Interviewer: The target is the KEOPS complex Pcc1-like subunit from Methanomassiliicoccales, possibly just one domain of it.

Target sequence: MMSLELEVTYPDAASARAVMDALGPDNKGYVASEQRDSTIVFRMEAESAGTMRNTADDLLACLKVAEESVGLATERD

Starting nanobody, numbered sequentially along the chain: QVQLVESGGGLVQPGGSLRLSCAASGFDISDYYMYWVRQAPGKGPEWLSHMSKDGGYIKYTDSVKGRFTISRDNAKNTLYLQMNSLKPDDTAVYYCVAATTDIDEGAYWGQGTQVTVSS

A model of the two together, with the target as the first chain:
């Protein structure tokens, strides 16, 4: 059993909520999520490194799309 | 350059069907996670569905499960959304989005296609 925790902090709680809403409740698959003020904590567990990589990759791509949907992904280019 | 172009939107009666297409140019969709996102008037963006790079992983939001089907044709570099049993609540601008996990690359967005479901 392996586990991963990803914490992402936004400028304020409203921004974090907007990202959570844009992700949608059913999008995250085997990933648990919790908003704490301006931070979202994602937690995932997997039996293999391959499954963990696939789960994390899916989450990261979804997060990029959610952030861009709400106008938060502006510092990369 | 890099472009996503949606088509197939329009006005349809409740219970009707539409098939949206998203033609990509300047990049190969087989290397990307592909998404459909919609935004209804006065509402925030709503993720509907996405598909992994190899097409082996497909997810839908609960409100469209059983009614919408995402698919891709890598040879035509085109993503599709088949929408059946359309409801007035499905009225929105529908966007095609392509993303990778590469931290240095933003997502690519189409300009959107309007879908209106009204009697």
């Amino acid at each position: 059993m392996m586990s991963l925790e990803l914490e992402v902090t936004y400028p304020d709680a409203a921004s974090a909520r907007a990202v959570m809403d844009a992700l949608g409740p059913d999008n995250k698959g085997y990933v648990a999520s919790e908003q704490r003020d301006s931070t979202i904590v994602f937690r995932m567990e997997a039996e293999s490194a391959g499954t963990m990589r696939n789960t994390a990759d899916d989450l990261l791509a979804c997060l990029k799309v959610a952030e861009e949907s709400v106008g938060l992904a502006t510092e990369r280019d | 350059q890099v472009q996503l172009v949606e088509s197939g939107g329009g006005l349809v009666q409740p219970g009707g069907s539409l098939r949206l297409s998203c033609a990509a140019s300047g990049f190969d969709i087989s290397d990307y996670y592909m998404y459909w996102v919609r935004q209804a008037p006065g509402k925030g963006p709503e993720w509907l569905s996405h598909m992994s790079k190899d097409g082996g992983y497909i997810k839908y939001t609960d409100s469209v499960k059983g009614r919408f089907t995402i698919s891709r044709d890598n040879a035509k570099n085109t993503l599709y959304l088949q929408m059946n049993s359309l409801k007035p609540d499905d009225t929105a601008v529908y966007y095609c989005v392509a993303a990778t996990t590469d931290i240095d690359e933003g997502a690519y967005w189409g300009q959107g296609t309007q879908v209106t479901v009204s009697s």

Designer: Every structure and effect here is computed from a prediction of the interface, and none is measured.

Interviewer: The first trial combines Tyr33His, Tyr57Phe and Thr101Asp in the binder. Does predicted binding rise?

Designer: No, it falls sharply, and the starting design remains the running best. Originally, Tyr33 in CDR1 rests against target Asp58 and Ala61, Tyr57 in CDR2 grazes target Asp58, and Thr101 in CDR3 lies against target Asp57. The variant has no reliable pose. An aspartate beside that acidic pair could be repelled, but the three mutations cannot be judged separately.

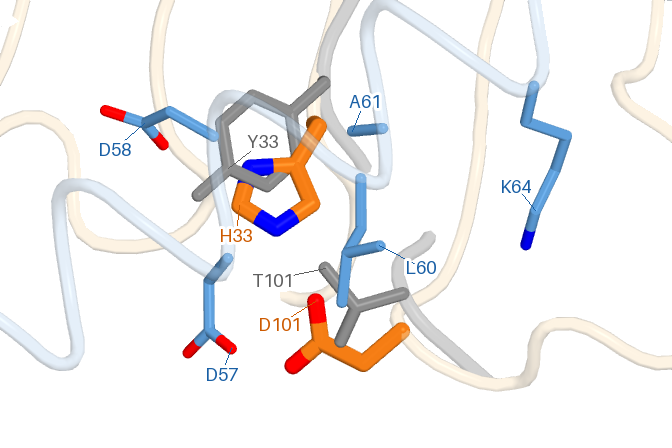
Tyr33His and Thr101Asp with target Asp57, Asp58, Ala61 and Lys64, showing old side chains in gray, new ones in orange and target residues in blue. Throughout, dashed lines are the polar contacts of just the one model drawn; the text goes by what most predictions agree on, which may be fewer bonds.

Interviewer: Is the Ala107Arg version predicted to be a better binder than the running best?

Designer: No, a much poorer one, so alanine stays. This CDR3 residue sits against target Lys64, and its backbone hydrogen-bonds to target Glu68. With arginine, the model cannot place the binder with confidence. The long, positive side chain probably lacks room and may repel the lysine.

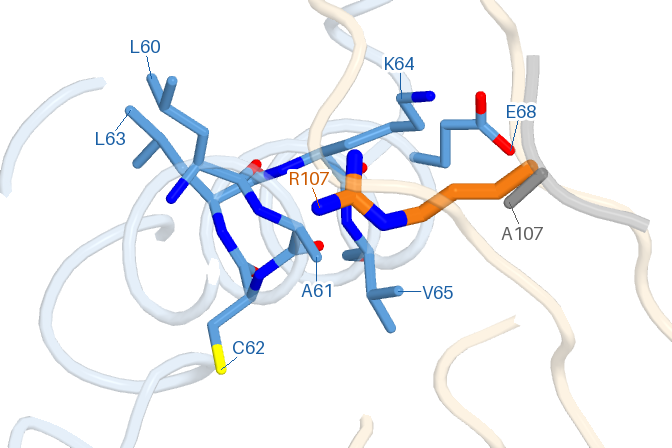
Ala107Arg laid onto the earlier design's pose, with target Lys64, Val65 and Glu68.

Interviewer: Does a variant with His50Phe, Ile103Arg and Ala107Thr outperform the running best?

Designer: No, it is predicted to underperform badly, and all three are dropped. His50 in CDR2 hydrogen-bonds to target Asn27 and Asp58 and touches Cys62. In CDR3, the backbones of Ile103 and Ala107 bond to target Arg76 and Glu68, respectively. No dependable pose remains. Phenylalanine cannot make histidine's hydrogen bonds, though either of the other mutations could also be responsible.

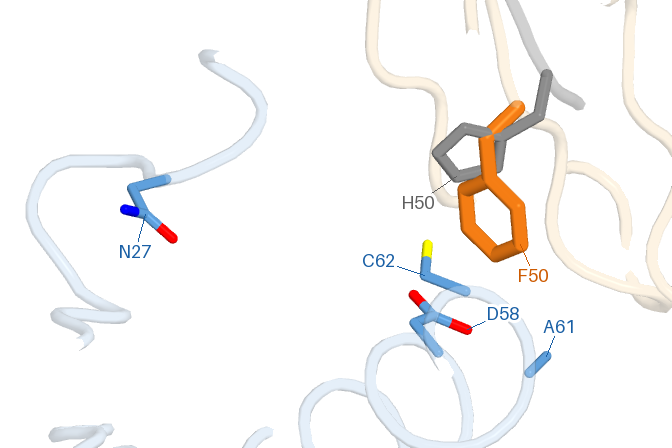
His50Phe with target Asn27, Asp58 and Cys62.

Interviewer: Does predicted binding rise after Tyr35Phe?

Designer: Yes, and this becomes the running best. Tyr35 in CDR1 hydrogen-bonds to the backbone of target Ala61 and Cys62 and leans on Cys62 and Val65. Phenylalanine gives up those bonds and nestles against all three residues. This face of the target helix is largely nonpolar, so I infer that a plain ring suits it better than one that buries a hydroxyl.

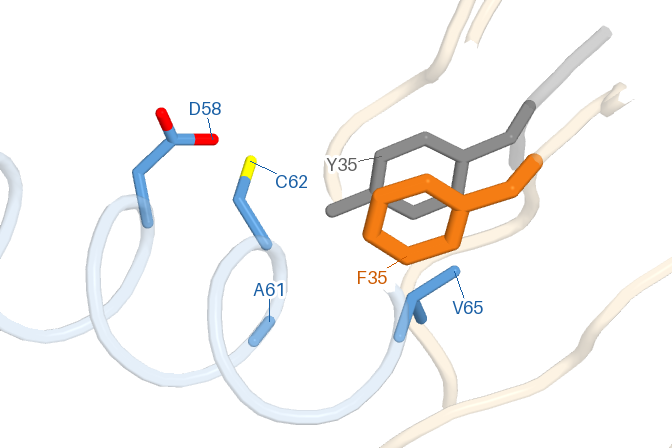
Tyr35Phe with target Ala61, Cys62 and Val65.

Interviewer: Is the His50Asn version the better binder?

Designer: No, it is predicted to be far poorer, and His50 is kept. In the running best, the histidine bonds to target Asp58 and lies against Cys62. With asparagine, the pose becomes uncertain. Asparagine can also form hydrogen bonds, so polarity alone seems insufficient, and the ring's reach and shape probably matter.

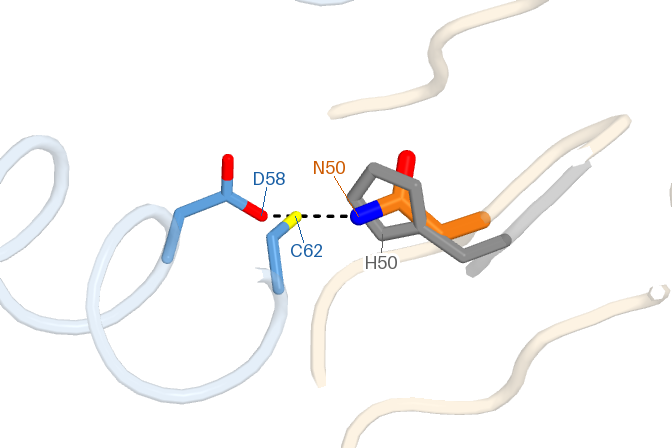
His50Asn with target Asp58 and Cys62.

Interviewer: Does Lys59His outperform the running best?

Designer: No, it underperforms in the prediction, so lysine stays. Lys59 in CDR2 only brushes Asp26 and Gly29 in a target loop, whereas histidine settles against target Tyr30. The new contact doesn't explain the decline. Losing a positive charge near an acidic surface may cost more than the ring adds.

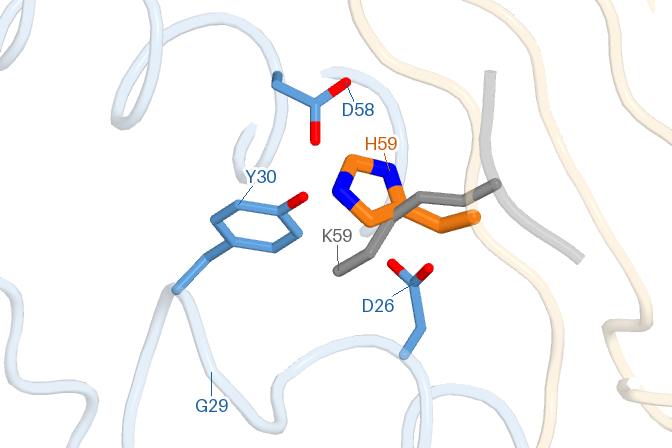
Lys59His with target Asp26, Gly29 and Tyr30.

Interviewer: Does predicted binding rise with Ala107Leu?

Designer: No, it falls, and alanine is retained. Leucine touches target Lys64, Val65 and Glu68, and binder Trp47 gains a backbone hydrogen bond with target Ala22. However, the backbone bond from position 107 to target Glu68 disappears. Together with the arginine result, this suggests that a small side chain lets CDR3 sit close to the helix.

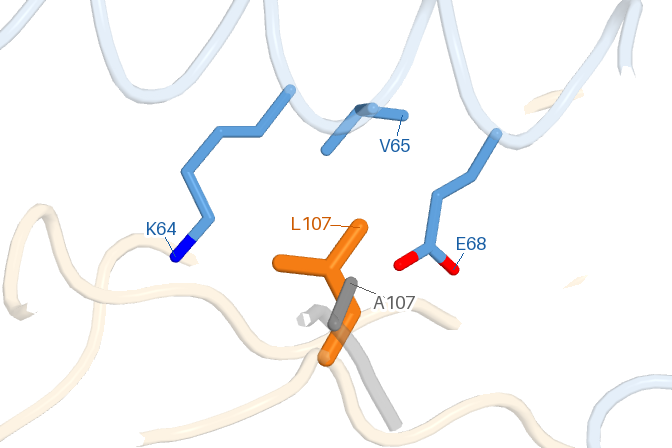
Ala107Leu with target Lys64, Val65 and Glu68.

Interviewer: Is the Thr100Asn version a better binder than the running best?

Designer: Yes, it is predicted to be better, and it is carried forward. Thr100 in CDR3 bonds to target Lys64 through its backbone. Asparagine keeps that bond and adds one from its side chain, whose amide oxygen is a natural partner for lysine. Binder Tyr33 and Thr101 also gain hydrogen bonds to target Asp57, and Tyr33 gains one to the backbone of target Asp58. The benefit may therefore be spread over neighboring loops.

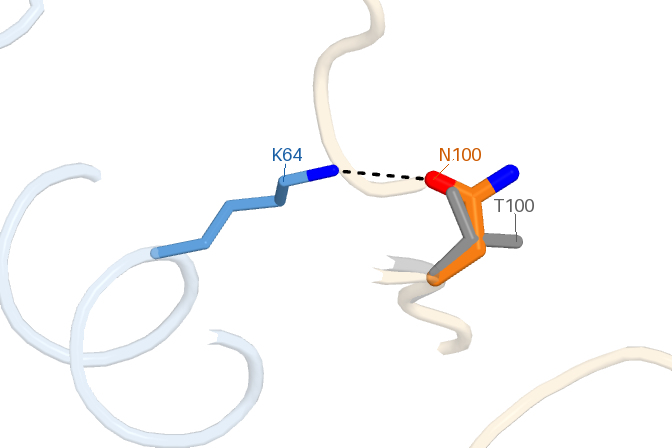
Thr100Asn with target Lys64.

Interviewer: Do Tyr33Val, Asn100Gly and Ala107Arg together outperform that design?

Designer: No, they are predicted to do far worse, and none is kept. No trustworthy pose emerges. Valine removes the ring and hydroxyl that engage target Asp57, Asp58 and Ala61, while glycine removes the amide that meets target Lys64. Arginine at 107 was already very damaging alone, so this trial says little about the other two.

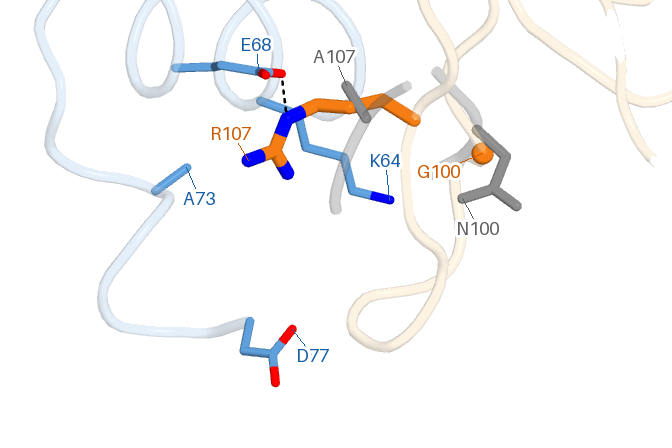
Ala107Arg and Asn100Gly with target Lys64 and Glu68.

Interviewer: Does predicted binding rise after Gly106Asn?

Designer: No, it stays about flat, and glycine remains. This CDR3 position only skims target Lys64 and Glu68. Asparagine adds a glancing contact with target Arg76 but nothing firm, which suggests a position at the edge of the interface with room to spare.

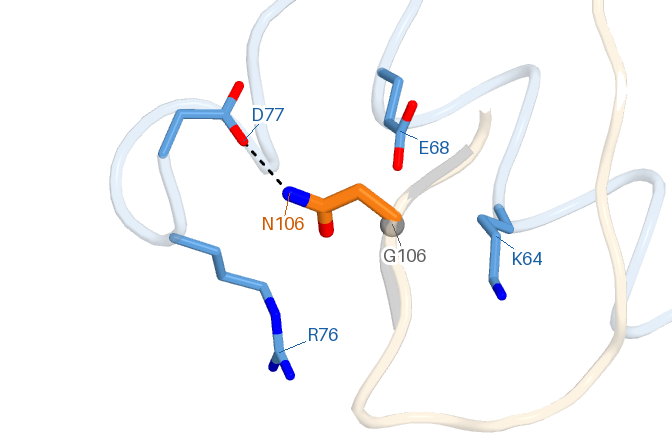
Gly106Asn with target Lys64, Glu68 and Arg76.

Interviewer: Is the version with Lys53Pro, Val97Pro and Thr101Val the better binder?

Designer: Yes, the prediction improves, and all three join the running best. Lys53 in CDR2 grazes target Asp57, while proline there has no lasting contact. At 97 in CDR3, proline rests on target Val65 as valine did. Val101 loses threonine's hydrogen bond to target Asp57 but still lies against Asp57, Leu60 and Ala61.

Other hydrogen bonds go too, from binder Tyr33 to target Asp57, and from the binder's Asn100 side chain and Asp102 backbone to target Lys64. Valine may suit the nonpolar leucine and alanine, and the prolines may stiffen their loops, but no single mutation can take the credit.

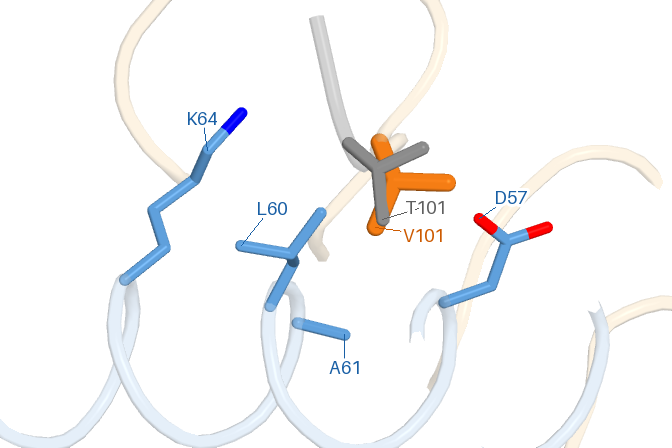
Thr101Val with target Asp57, Leu60 and Ala61.

Interviewer: Does Pro97Asp outperform the running best?

Designer: No, it underperforms by a wide margin in the prediction, so proline stays. Aspartate still touches target Val65, and binder Ala107 gains contact with that valine while binder Trp109 loses it. Valine and proline at 97 both offer a nonpolar surface. Aspartate probably pays heavily for shedding water with no partner for its charge.

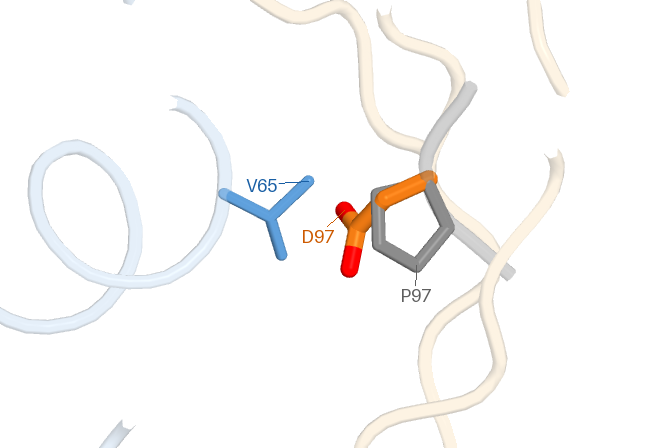
Pro97Asp with target Val65.

Interviewer: Does predicted binding rise when Phe35Tyr, Pro53Lys and Val101Thr restore three starting residues?

Designer: No, it falls, and the running best is unchanged. Tyr35 again bonds to the backbone of target Ala61 and Cys62. Lys53 forms a salt bridge with target Asp57, and binder Thr101 and Tyr33 hydrogen-bond to that same aspartate. Binder His50, meanwhile, stops packing against target Asp58. The decline fits the earlier preference for phenylalanine at 35, although the three effects are mixed. Added polar contacts evidently don't guarantee a better prediction.

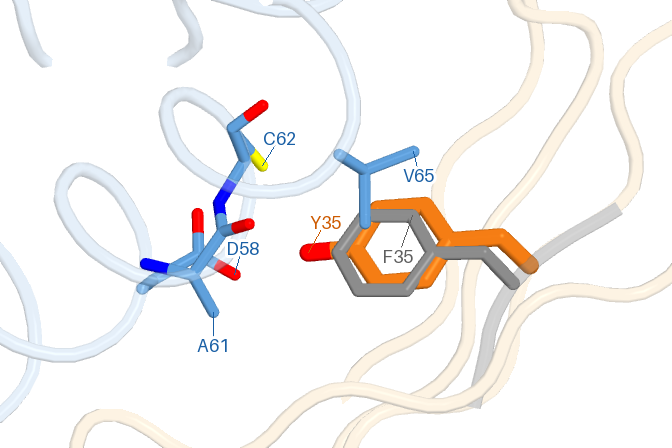
Phe35Tyr with target Ala61, Cys62 and Val65.

Interviewer: Is the Glu105Asp version a better binder than the running best?

Designer: No, they are predicted to be on par, and glutamate stays. Both residues bond to target Lys64 through the CDR3 backbone, so shortening the side chain while keeping its charge plausibly changes little. Binder His50 loses its packing against target Asp58, with no clear cost.

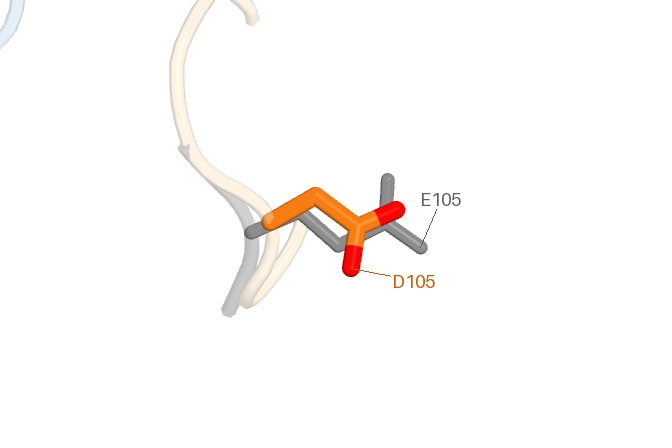
Glu105Asp, with no target residue near enough to be drawn.

Interviewer: Does Tyr33Asp outperform the running best?

Designer: No, it is predicted to be far weaker and is discarded. Tyrosine covers target Asp57, Asp58 and Ala61. Aspartate keeps only the alanine contact and puts a negative charge near target Asp58. Elsewhere, binder His50 loses contact with target Cys62, binder Tyr57 with target Asp58, and binder Thr61 loses its hydrogen bond to target Asp26. Repulsion and the missing ring probably unsettle the wider interface.

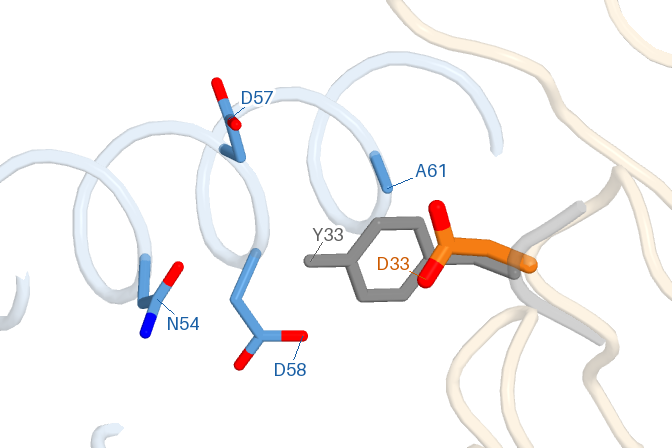
Tyr33Asp with target Asp57, Asp58 and Ala61.

Interviewer: Does predicted binding rise after Phe35His?

Designer: No, it drops steeply, so phenylalanine stays. Histidine touches target Ala61 and Val65 but misses Cys62, and binder Val101 comes away from target Leu60 and Ala61. Binder Tyr57 gains contact with target Tyr30, and binder Asn100 and Asp102 regain bonds to target Lys64, without making up the loss. A smaller, more polar ring appears to fit this patch poorly, consistent with phenylalanine also beating tyrosine.

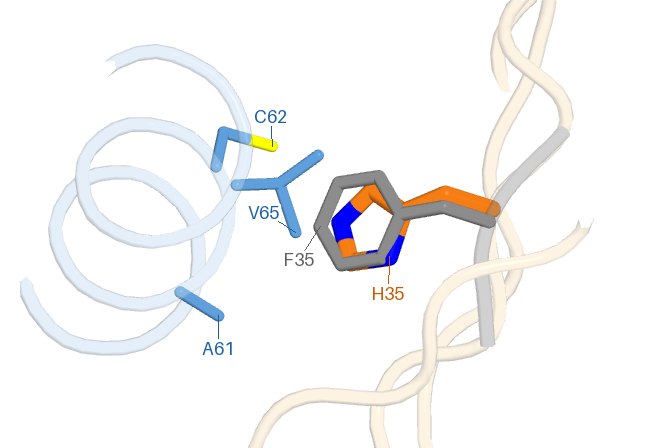
Phe35His with target Ala61, Cys62 and Val65.

Interviewer: Which design is best overall?

Designer: The one carrying Tyr35Phe, Lys53Pro, Val97Pro, Thr100Asn and Thr101Val. It is predicted to bind far better than the start, with a confidently modelled interface.

Its sequence: QVQLVESGGGLVQPGGSLRLSCAASGFDISDYYMFWVRQAPGKGPEWLSHMSPDGGYIKYTDSVKGRFTISRDNAKNTLYLQMNSLKPDDTAVYYCPAANVDIDEGAYWGQGTQVTVSS

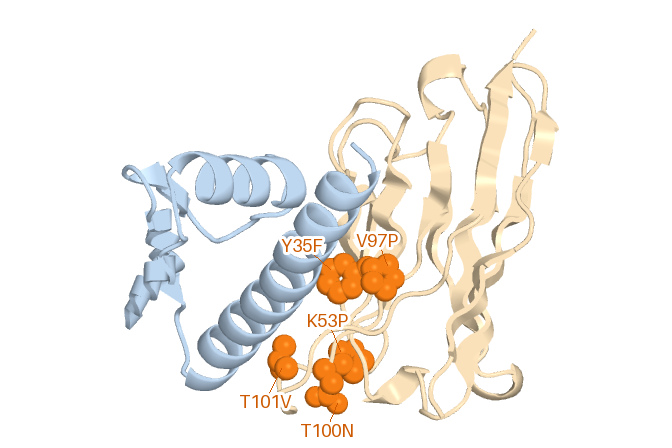
The whole final complex, with the target in pale blue, the binder in pale orange and side chains that differ from the start as orange spheres.

Interviewer: What does this target want from a binder?

Designer: The predictions favor nonpolar cover along the target helix at Leu60, Ala61, Cys62 and Val65. On the binder, that means phenylalanine at 35 and a compact, uncharged residue at 97. Pro97 and Val101 fit this picture, though their support comes as a group with Pro53. Near target Asp57 and Asp58, the predictions favor Tyr33's broad ring and His50's combination of shape and hydrogen bonding.

In CDR3, they favor asparagine at 100 and a small alanine at 107, with the loop's backbone bonding to target Lys64 and Glu68. Positions 105 and 106 tolerate the modest changes tried. Binder Trp109 against target Val65, Glu68 and Ser69, and binder Trp47, Thr61 and Asp62 at the target's Asp26 loop, also carry the modelled interface, though none is varied here.

The predictions argue against aspartate at 33 or 97, polar rings at 35, asparagine at 50, histidine in place of Lys59, and bulk at 107. They also caution against choosing a design just because it makes more hydrogen bonds.